Interviewer: The target is a transporter associated domain-containing protein from Massilia: MAAGSWLLDGDLPLARLRELLGIGLALPGEASGAYQTLAGFVLEQLGHMPAASDRFVWERYRFEVVDMDRHRIDRVLVSELGEAGGTAPAQPR

The starting antibody Fv, numbered sequentially along its heavy chain (HC) and light chain (LC), is: VH: EVQLEESGPELVRPGTSVKISCKASGYDIKDHLIGWVKQRPGHGFEWIGDIYPKNGKTTNNEKFRGKAILTADTSSSTAYMQLSSLTSEDSAVYFCARSDWRILSPDYWGQGTSVTVSS VL: DIVLTQAAFSNPVTLGASASISCRSSKSLLDGDGIQLLYWYLQKPGQSPQLLIYQGSNRASGAPDRFSGSGSGTDFTLRISRVEAEDVGVYYCAQDDGKRMTFGGGTKLEIK

Structure prediction before any mutation:
């Protein structure tokens, strides 16, 4: 993907995700210690057994499961959302 | 109320194949992995592999590549394991098991299928 | 490959006493979310395995409250308070690191 798009490992620590995206927000459930990785965040947002192509939007970002390693999320594509109607990759803020 | 019912015992000859079924009830088979585990007397348990019935994706233990083929039919809520080129080493009890996606391990097991390979 | 080591039999215990069963892993079982990926199963004679403890210390649905799990990293213990005759069987620890599932050799609970 072009600028504003990242293919990330499911074990990526949430602190590294926030640095990468340049955000200061605590992620949903992070303060409670429910999860500490990108995979944990994605699983909580989906709320069911994941499969490739499962996705959601949080804030200005789209998160898509790219690959599973059995019952664990292996890789996640994170994209910044573009303007309404656009199909191009999002640009960094 | 989750139940896994396996097919009955098999007595088979070396060099043949056998197909074991595992019928799931009490949940939607598409929501969980189905794993297969081998138990030989005195040898404990060996994980064979699992299948995600939603999309048919499988992962096999390297020791069982070419030996075990895993499939699933979501319309009948049934998972299958085919064992090929049978030898006496394949004589065992074979369990299917559901793995819960939050627990990350088998939480419900079938009753086991005894396979005896006899010359 | 992760190897799980168990003694083949427990120290004998009398009915109503406590028993402990140990499991040692060749590698740490702590995952990136702080979860201990260690599981305890009981196989009673002639039966399928049943899950007792998941992720180090959580009791599975249907497991009696006299079963508890403890430990972290590489060393884990299953404790059975007030051992009953129905607890007879072989106790297996298991791990699943997302790539492979492996089992310990099993520990037979001995009473008396």
């Amino acid at each position: 993907m072009a600028a504003g798009s990242w293919l990330l490992d499911g074990d990526l620590p949430l602190a590294r995700l926030r640095e990468l995206l340049g955000i200061g927000l605590a992620l949903p459930g992070e303060a409670s210690g429910a999860y500490q990785t990108l995979a944990g965040f994605v699983l909580e947002q989906l709320g069911h057994m994941p499969a490739a192509s499962d996705r959601f939007v949080w804030e200005r970002y789209r998160f898509e499961v790219v690959d599973m390693d059995r019952h664990r999320i292996d890789r996640v594509l994170v994209s910044e959302l573009g303007e309404a109607g656009g199909t191009a990759p999002a640009q960094p803020r | 109320e989750v139940q896994l019912e396996e097919s009955g015992p098999e007595l088979v000859r070396p060099g043949t194949s056998v197909k074991i079924s595992c019928k799931a009830s009490g949940y939607d088979i598409k929501d969980h992995l189905i794993g297969w585990v081998k138990q030989r007397p005195g040898h404990g348990f060996e994980w064979i592999g699992d299948i995600y019935p939603k999309n048919g994706k499988t992962t096999n233990n390297e020791k069982f590549r070419g030996k075990a083929i895993l499939t699933a039919d979501t319309s009948s809520s049934t998972a299958y394991m085919q064992l090929s080129s049978l030898t006496s080493e394949d004589s065992a009890v074979y369990f299917c098991a559901r793995s819960d996606w939050r627990i990350l391990s088998p939480d419900y097991w079938g009753q086991g299928t005894s396979v005896t390979v006899s010359s | 490959d992760i190897v799980l080591t168990q003694a083949a039999f427990s120290n004998p215990v009398t009915l109503g006493a406590s028993a402990s069963i140990s499991c040692r892993s060749s590698k740490s079982l702590l995952d990136g979310d702080g979860i201990q990926l260690l599981y305890w199963y009981l196989q009673k004679p002639g039966q399928s395995p049943q899950l007792l403890i998941y992720q180090g210390s959580n009791r599975a649905s249907g497991a009696p409250d006299r079963f508890s799990g403890s430990g972290s990293g590489t060393d884990f213990t299953l404790r059975i308070s007030r051992v009953e005759a129905e607890d007879v069987g072989v106790y297996y620890c298991a791990q699943d690191d997302g790539k492979r599932m492996t089992f310990g050799g099993g520990t037979k609970l001995e009473i008396k």

Designer: Every structure here is predicted, and the binding outcomes are computed from those structures rather than measured.

Interviewer: Do HC Y52V, LC G32Y and LC D96R together favour or disfavour binding?

Designer: They strongly disfavour predicted binding. In the parent, our best design so far, HC Y52 hydrogen-bonds to the backbone of target M49 and P50, and LC D96 pairs with target R70. Losing that hydroxyl and reversing that charge could both hurt, but the candidate has no reliable pose to confirm it.

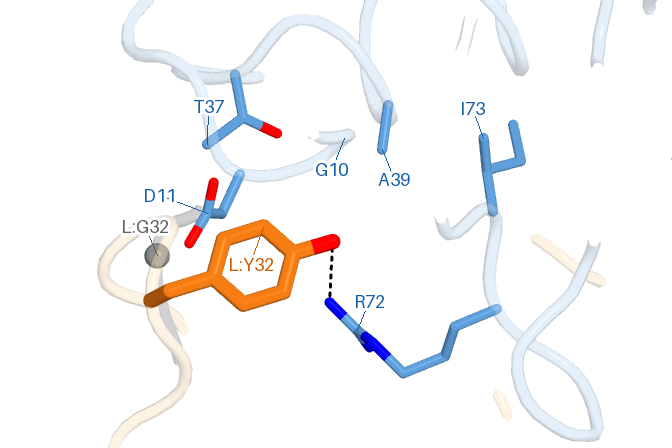
LC G32Y near target D11, T37 and R72, with the old side chain gray, the new one orange and target residues blue. Throughout, dashed lines are the polar contacts of just the one model drawn; the text follows the consensus of the predictions, so the two can differ.

Interviewer: Do HC Y52I, HC W101I and LC D33H strengthen or weaken the complex?

Designer: They weaken the modelled complex greatly, leaving its arrangement uncertain. Besides the tyrosine, they replace a tryptophan lying against target L43, G47, H48 and M49, and an aspartate hydrogen-bonded to target Q36 and T37. Any of these losses might matter.

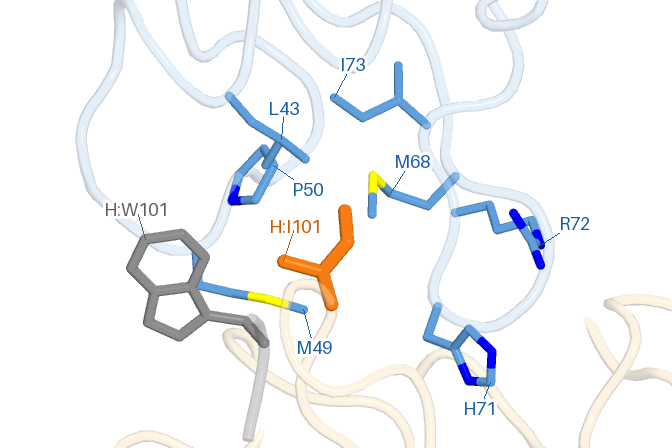
HC W101I near target L43, M49 and P50.

Interviewer: Would HC Y52L, HC W101T and LC R100Q be a step backward?

Designer: Yes, predicted binding worsens sharply, and no dependable pose emerges. LC R100 only grazes target R70 in the parent, so I suspect the loss of both aromatic rings around target M49.

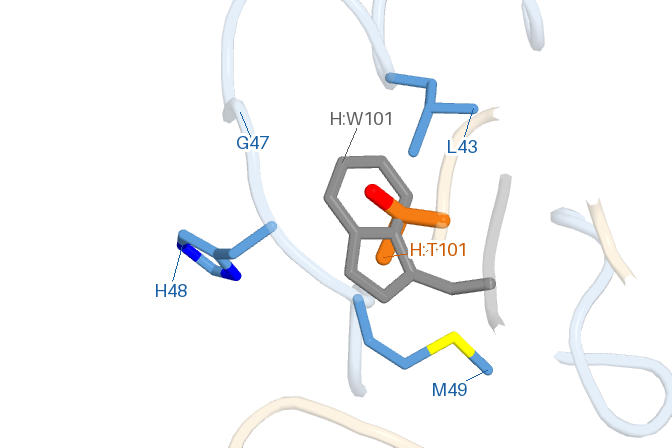
HC W101T beside target L43, G47, H48 and M49.

Interviewer: Would swapping the parent for the candidate with HC L104S and LC D96Q improve our hit?

Designer: No, the prediction is a lateral change. The serine still rests on target H71, though the backbone hydrogen bond goes. The glutamine trades a salt bridge with target R70 for a hydrogen bond and loses the bond to H71. These parent contacts seem replaceable.

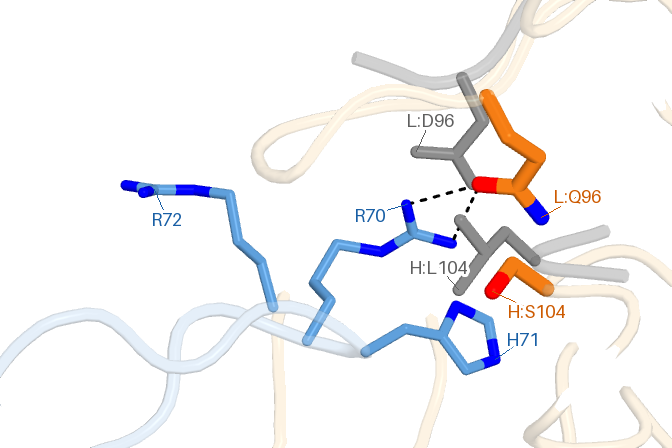
LC D96Q and HC L104S around target R70, H71 and R72.

Interviewer: Is binding favoured or disfavoured by LC G32P with LC K99R?

Designer: It is predicted to be favoured, so this becomes the parent. The lysine only brushes the target, whereas arginine forms a salt bridge with target D69 and lies against R72 despite their like charges. Proline makes little contact but may stiffen its loop. Either edit could outweigh the lost hydrogen bond from HC Y52 to target P50.

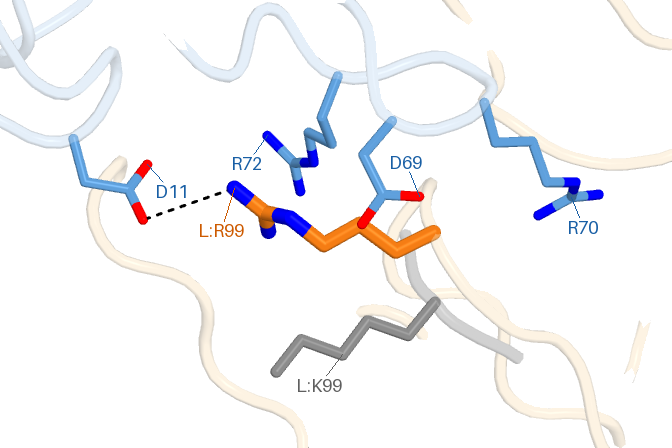
LC K99R near target D69, R70 and R72.

Interviewer: Is the complex stronger or weaker with LC D97Q and LC G98L?

Designer: Weaker, as modelled. The backbone hydrogen bond to target R72 shifts from LC 97 to LC 98, and the glycine's bond to the backbone of target H71 disappears. The loop may fit less well in this arrangement.

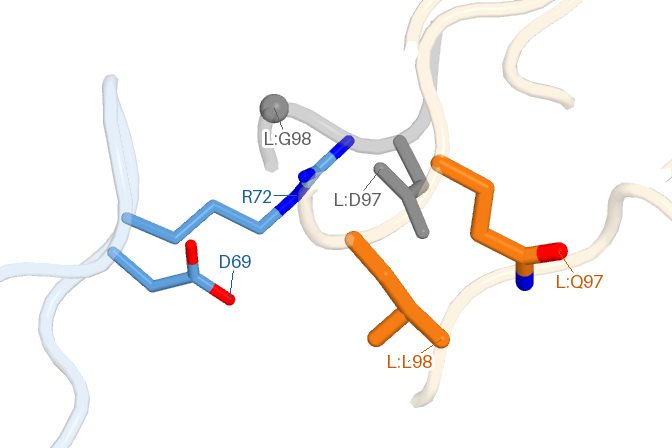
LC G98L and LC D97Q near target D69 and R72, with the old binder laid onto the new pose.

Interviewer: Would LC D97W with LC G98L set the binder back?

Designer: Yes, expected binding falls a long way, and the binder cannot be placed with confidence. Only LC 97 differs from the previous candidate, so alongside this leucine, tryptophan does worse than glutamine, perhaps through its bulk.

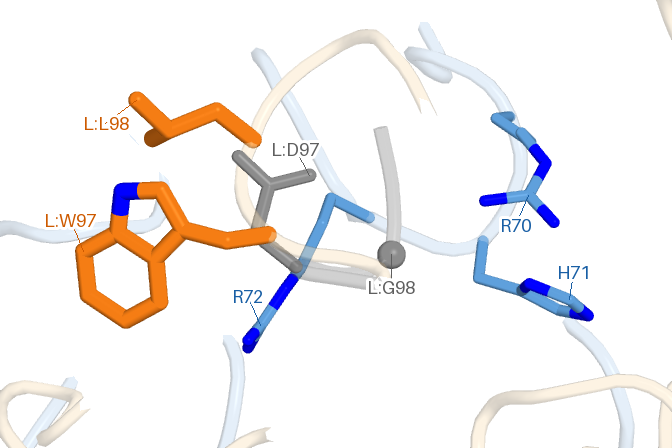
LC G98L and LC D97W laid onto the parent's pose, beside target R70, H71 and R72.

Interviewer: Would adopting HC S99Q, HC L104N and LC D97Q improve on the parent?

Designer: No, it is a predicted setback. HC Q99 gains a hydrogen bond to target R70, and HC N104 stays against target H71. However, LC 97 lets go of target R72, HC L33 loses its packing with target R70 and H71, and HC Y52 loses its bond to target M49. Those losses probably outweigh the gains.

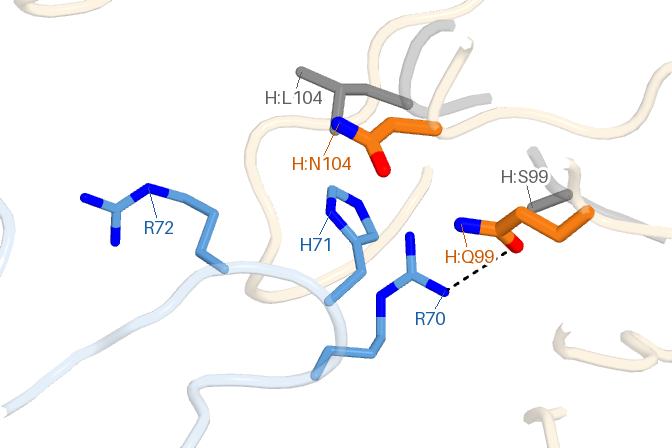
HC L104N and HC S99Q beside target R70, H71 and R72.

Interviewer: Do HC S99Y and LC D31Y work for or against binding?

Designer: Heavily against it in the prediction, with no trustworthy pose. The LC edit removes the charge that pairs with target R72, and a ring replacing the small HC serine might crowd target R70 and H71.

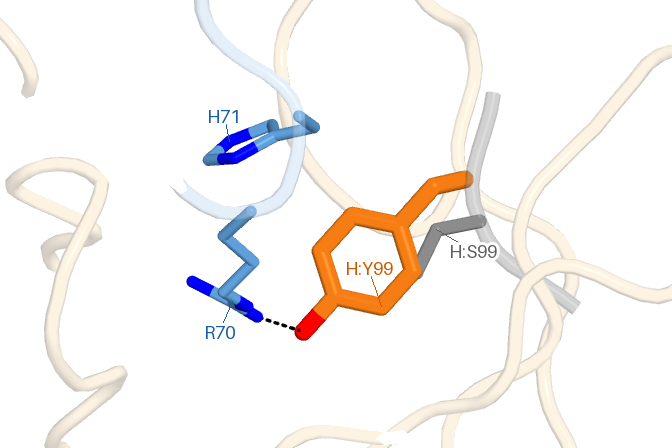
HC S99Y next to target R70 and H71.

Interviewer: Do HC Y52F, HC W101I and LC D33Q tighten or loosen the complex?

Designer: They are predicted to loosen it greatly. Phenylalanine still touches target M49 but has no hydroxyl for its backbone, and isoleucine misses target L43 and G47. Glutamine keeps the hydrogen bonds to target Q36 and T37, though LC D31 loses its salt bridge with target R72. The damage may be shared between both chains.

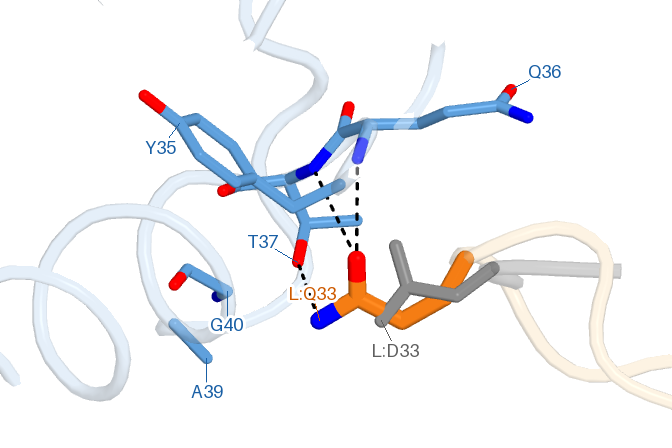
LC D33Q beside target Y35, Q36 and T37.

Interviewer: Would HC L33R, LC D97I and LC R99H lose us ground?

Designer: Yes, a great deal of predicted affinity. The HC arginine loses leucine's contact with target H71 and brings positive charge beside target R70, which is probably unfavourable. The histidine offers target D69 a hydrogen bond in place of a salt bridge, and LC 97 loses its backbone bond to target R72.

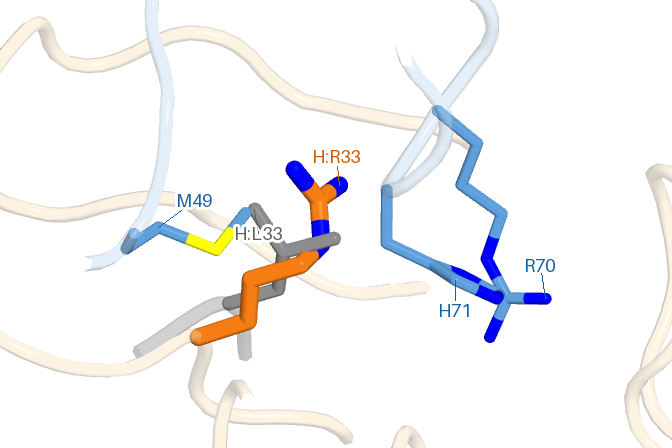
HC L33R among target M49, R70 and H71.

Interviewer: Would a candidate with HC D50E, HC Y52F and LC D31Y make a better parent?

Designer: No, it is a large computed setback, with its placement unresolved. The edits alter both an aspartate paired with target R70 and one paired with target R72, and remove the hydroxyl bonded to target M49. Glutamate keeps its charge, but its own effect cannot be separated.

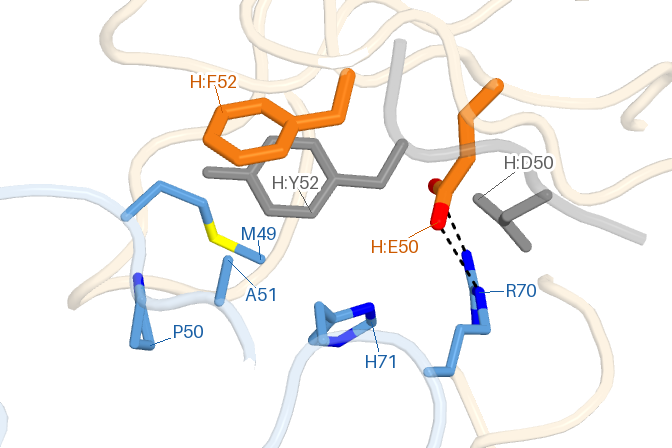
HC Y52F and HC D50E near target M49, A51 and R70.

Interviewer: Do HC S99D, LC G56A and LC R99K favour or disfavour binding?

Designer: They favour modelled binding, and all three carry forward. Where serine hardly reaches, HC D99 packs against target H71 and hydrogen-bonds to it. Bonds from HC Y52 to target P50 and from LC G98 to target R70 return. LC A56 makes no lasting contact, and the restored lysine gives up the bridge to target D69, so that bridge appears dispensable.

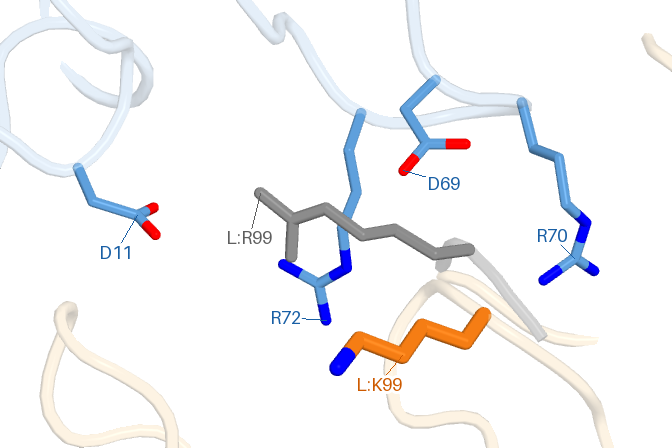
LC R99K near target D69, R70 and R72.

Interviewer: Do HC W101N and LC D33Y strengthen or weaken this complex?

Designer: They weaken it severely in the prediction, and no clear pose remains. Asparagine is probably too small and polar to cover target L43 and M49, while tyrosine may disrupt the hydrogen bonds to target Q36 and T37.

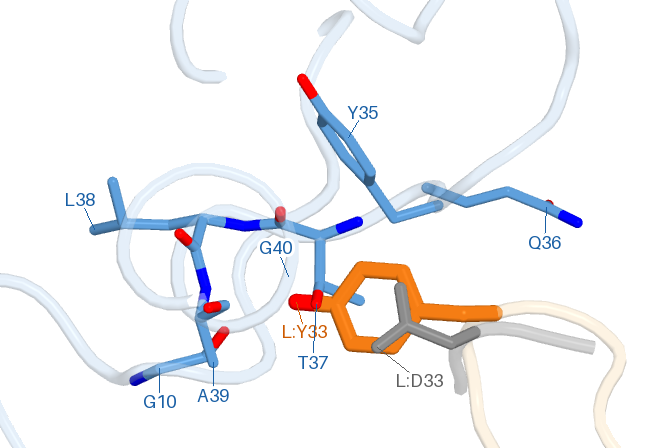
LC D33Y laid onto the parent's pose, near target Y35, Q36 and T37.

Interviewer: Would HC L33E, HC Y52D and LC P32G be a step backward?

Designer: Yes, a long one for expected binding. HC D52 scarcely reaches target M49, giving up the tyrosine's packing and hydrogen bonds, and glycine loses proline's contact with target D11. HC E33 gains a bond to target H71 and HC D99 a salt bridge with target R70, apparently too little compensation.

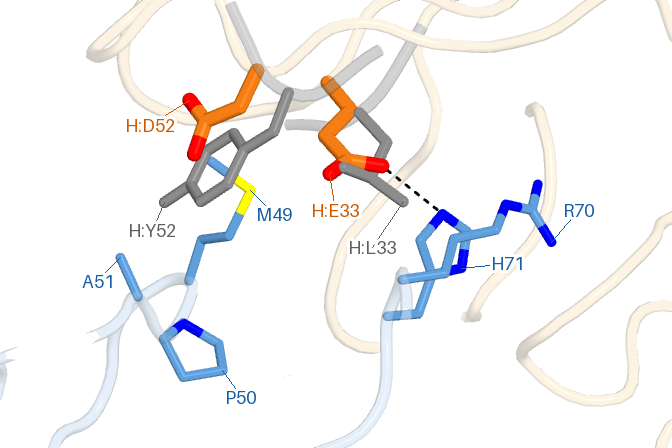
HC L33E and HC Y52D around target M49, P50, R70 and H71.

Interviewer: Would switching to HC Y52W, HC W101Q and LC D97Q improve our hit?

Designer: No, the model shows a major setback. HC W52 contacts target M68 and R70, abandoning the tyrosine's site. HC Q101 bonds to the backbone of target P50 but leaves L43, G47 and H48, and new contacts from neighbours seem not to make up for it. LC 97 remains marginal.

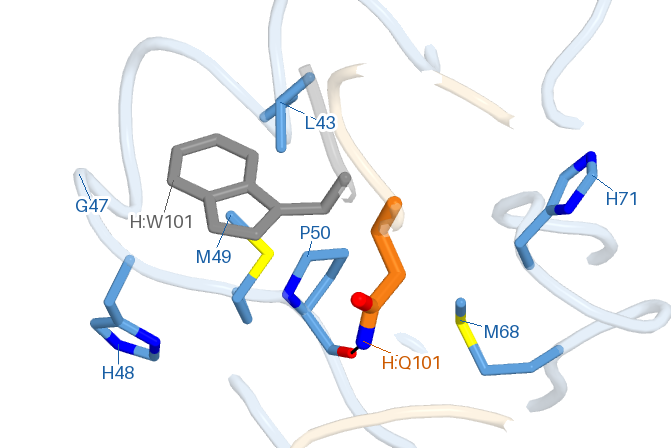
HC W101Q near target L43, H48, M49 and P50.

Interviewer: Do HC P106I and LC D33E help or hinder binding?

Designer: They help predicted binding and give us a new parent. The longer glutamate keeps the hydrogen bonds to target Q36 and T37 and also reaches the backbone of G40. HC D99 gains a salt bridge with target R70, and HC L104 a backbone bond to target H71. HC I106 has no consistent target contact, so any contribution from it is probably indirect.

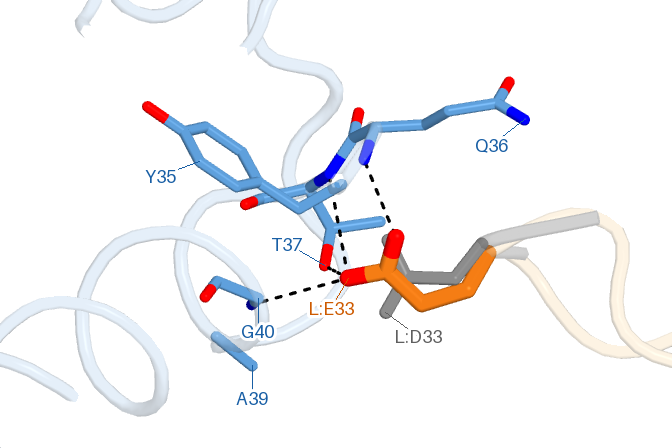
LC D33E beside target Y35, Q36, T37 and G40.

Interviewer: Is the complex stronger or weaker with LC E33Y and LC G98D?

Designer: Much weaker, as computed. Tyrosine finds new packing, including target G10, D11 and A39, and a bond to the I73 backbone, but surrenders glutamate's hydrogen bonds. The new aspartate sits near target D69, where repulsion probably adds to the cost.

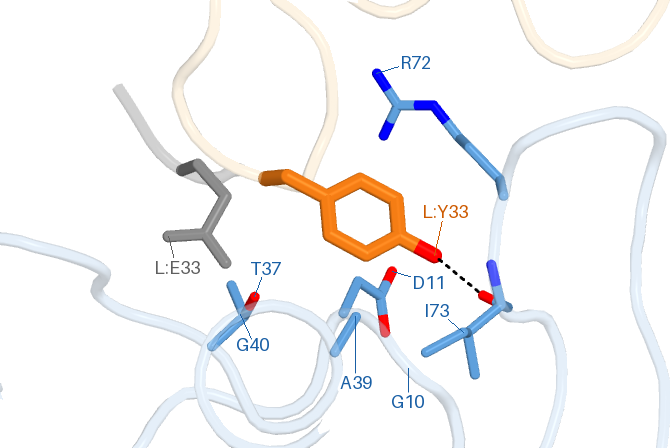
LC E33Y among target G10, D11, T37, A39 and I73.

Interviewer: Which design is best overall?

Designer: The one carrying HC S99D, HC P106I, LC G32P, LC D33E and LC G56A, predicted to bind far better than the start, with a confidently modelled interface: VH: EVQLEESGPELVRPGTSVKISCKASGYDIKDHLIGWVKQRPGHGFEWIGDIYPKNGKTTNNEKFRGKAILTADTSSSTAYMQLSSLTSEDSAVYFCARDDWRILSIDYWGQGTSVTVSS VL: DIVLTQAAFSNPVTLGASASISCRSSKSLLDPEGIQLLYWYLQKPGQSPQLLIYQASNRASGAPDRFSGSGSGTDFTLRISRVEAEDVGVYYCAQDDGKRMTFGGGTKLEIK

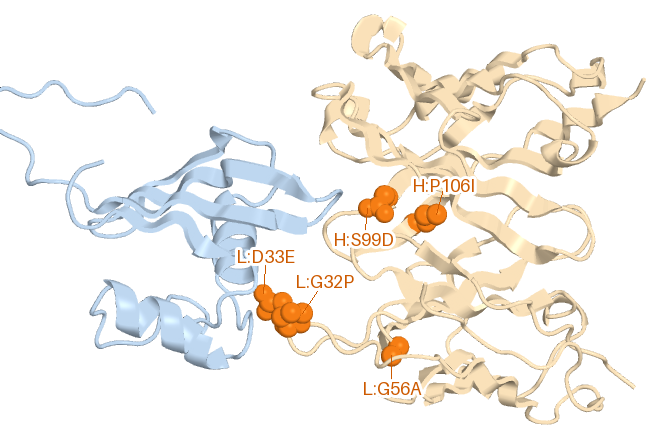
The final complex, with the target pale blue, the binder pale orange and side chains that differ from the start as orange spheres.

Interviewer: What does this target want from a binder?

Designer: The predictions favour acidic side chains around target R70, H71 and R72: HC D50, HC D99, LC D31 and the more replaceable LC D96. They favour HC Y52, HC W101 and HC L33 packed around target M49, with the tyrosine hydroxyl bonding to the backbone. Glutamate at LC 33 suits target Q36, T37 and G40, while HC K57, never varied, pairs with target D67.

They discourage replacing those two aromatics, even with other aromatics, adding positive charge at HC 33 or LC 96, putting tyrosine at LC 31 or LC 33, and giving LC G98 a side chain. Every candidate combines edits, so each single-position preference remains an inference.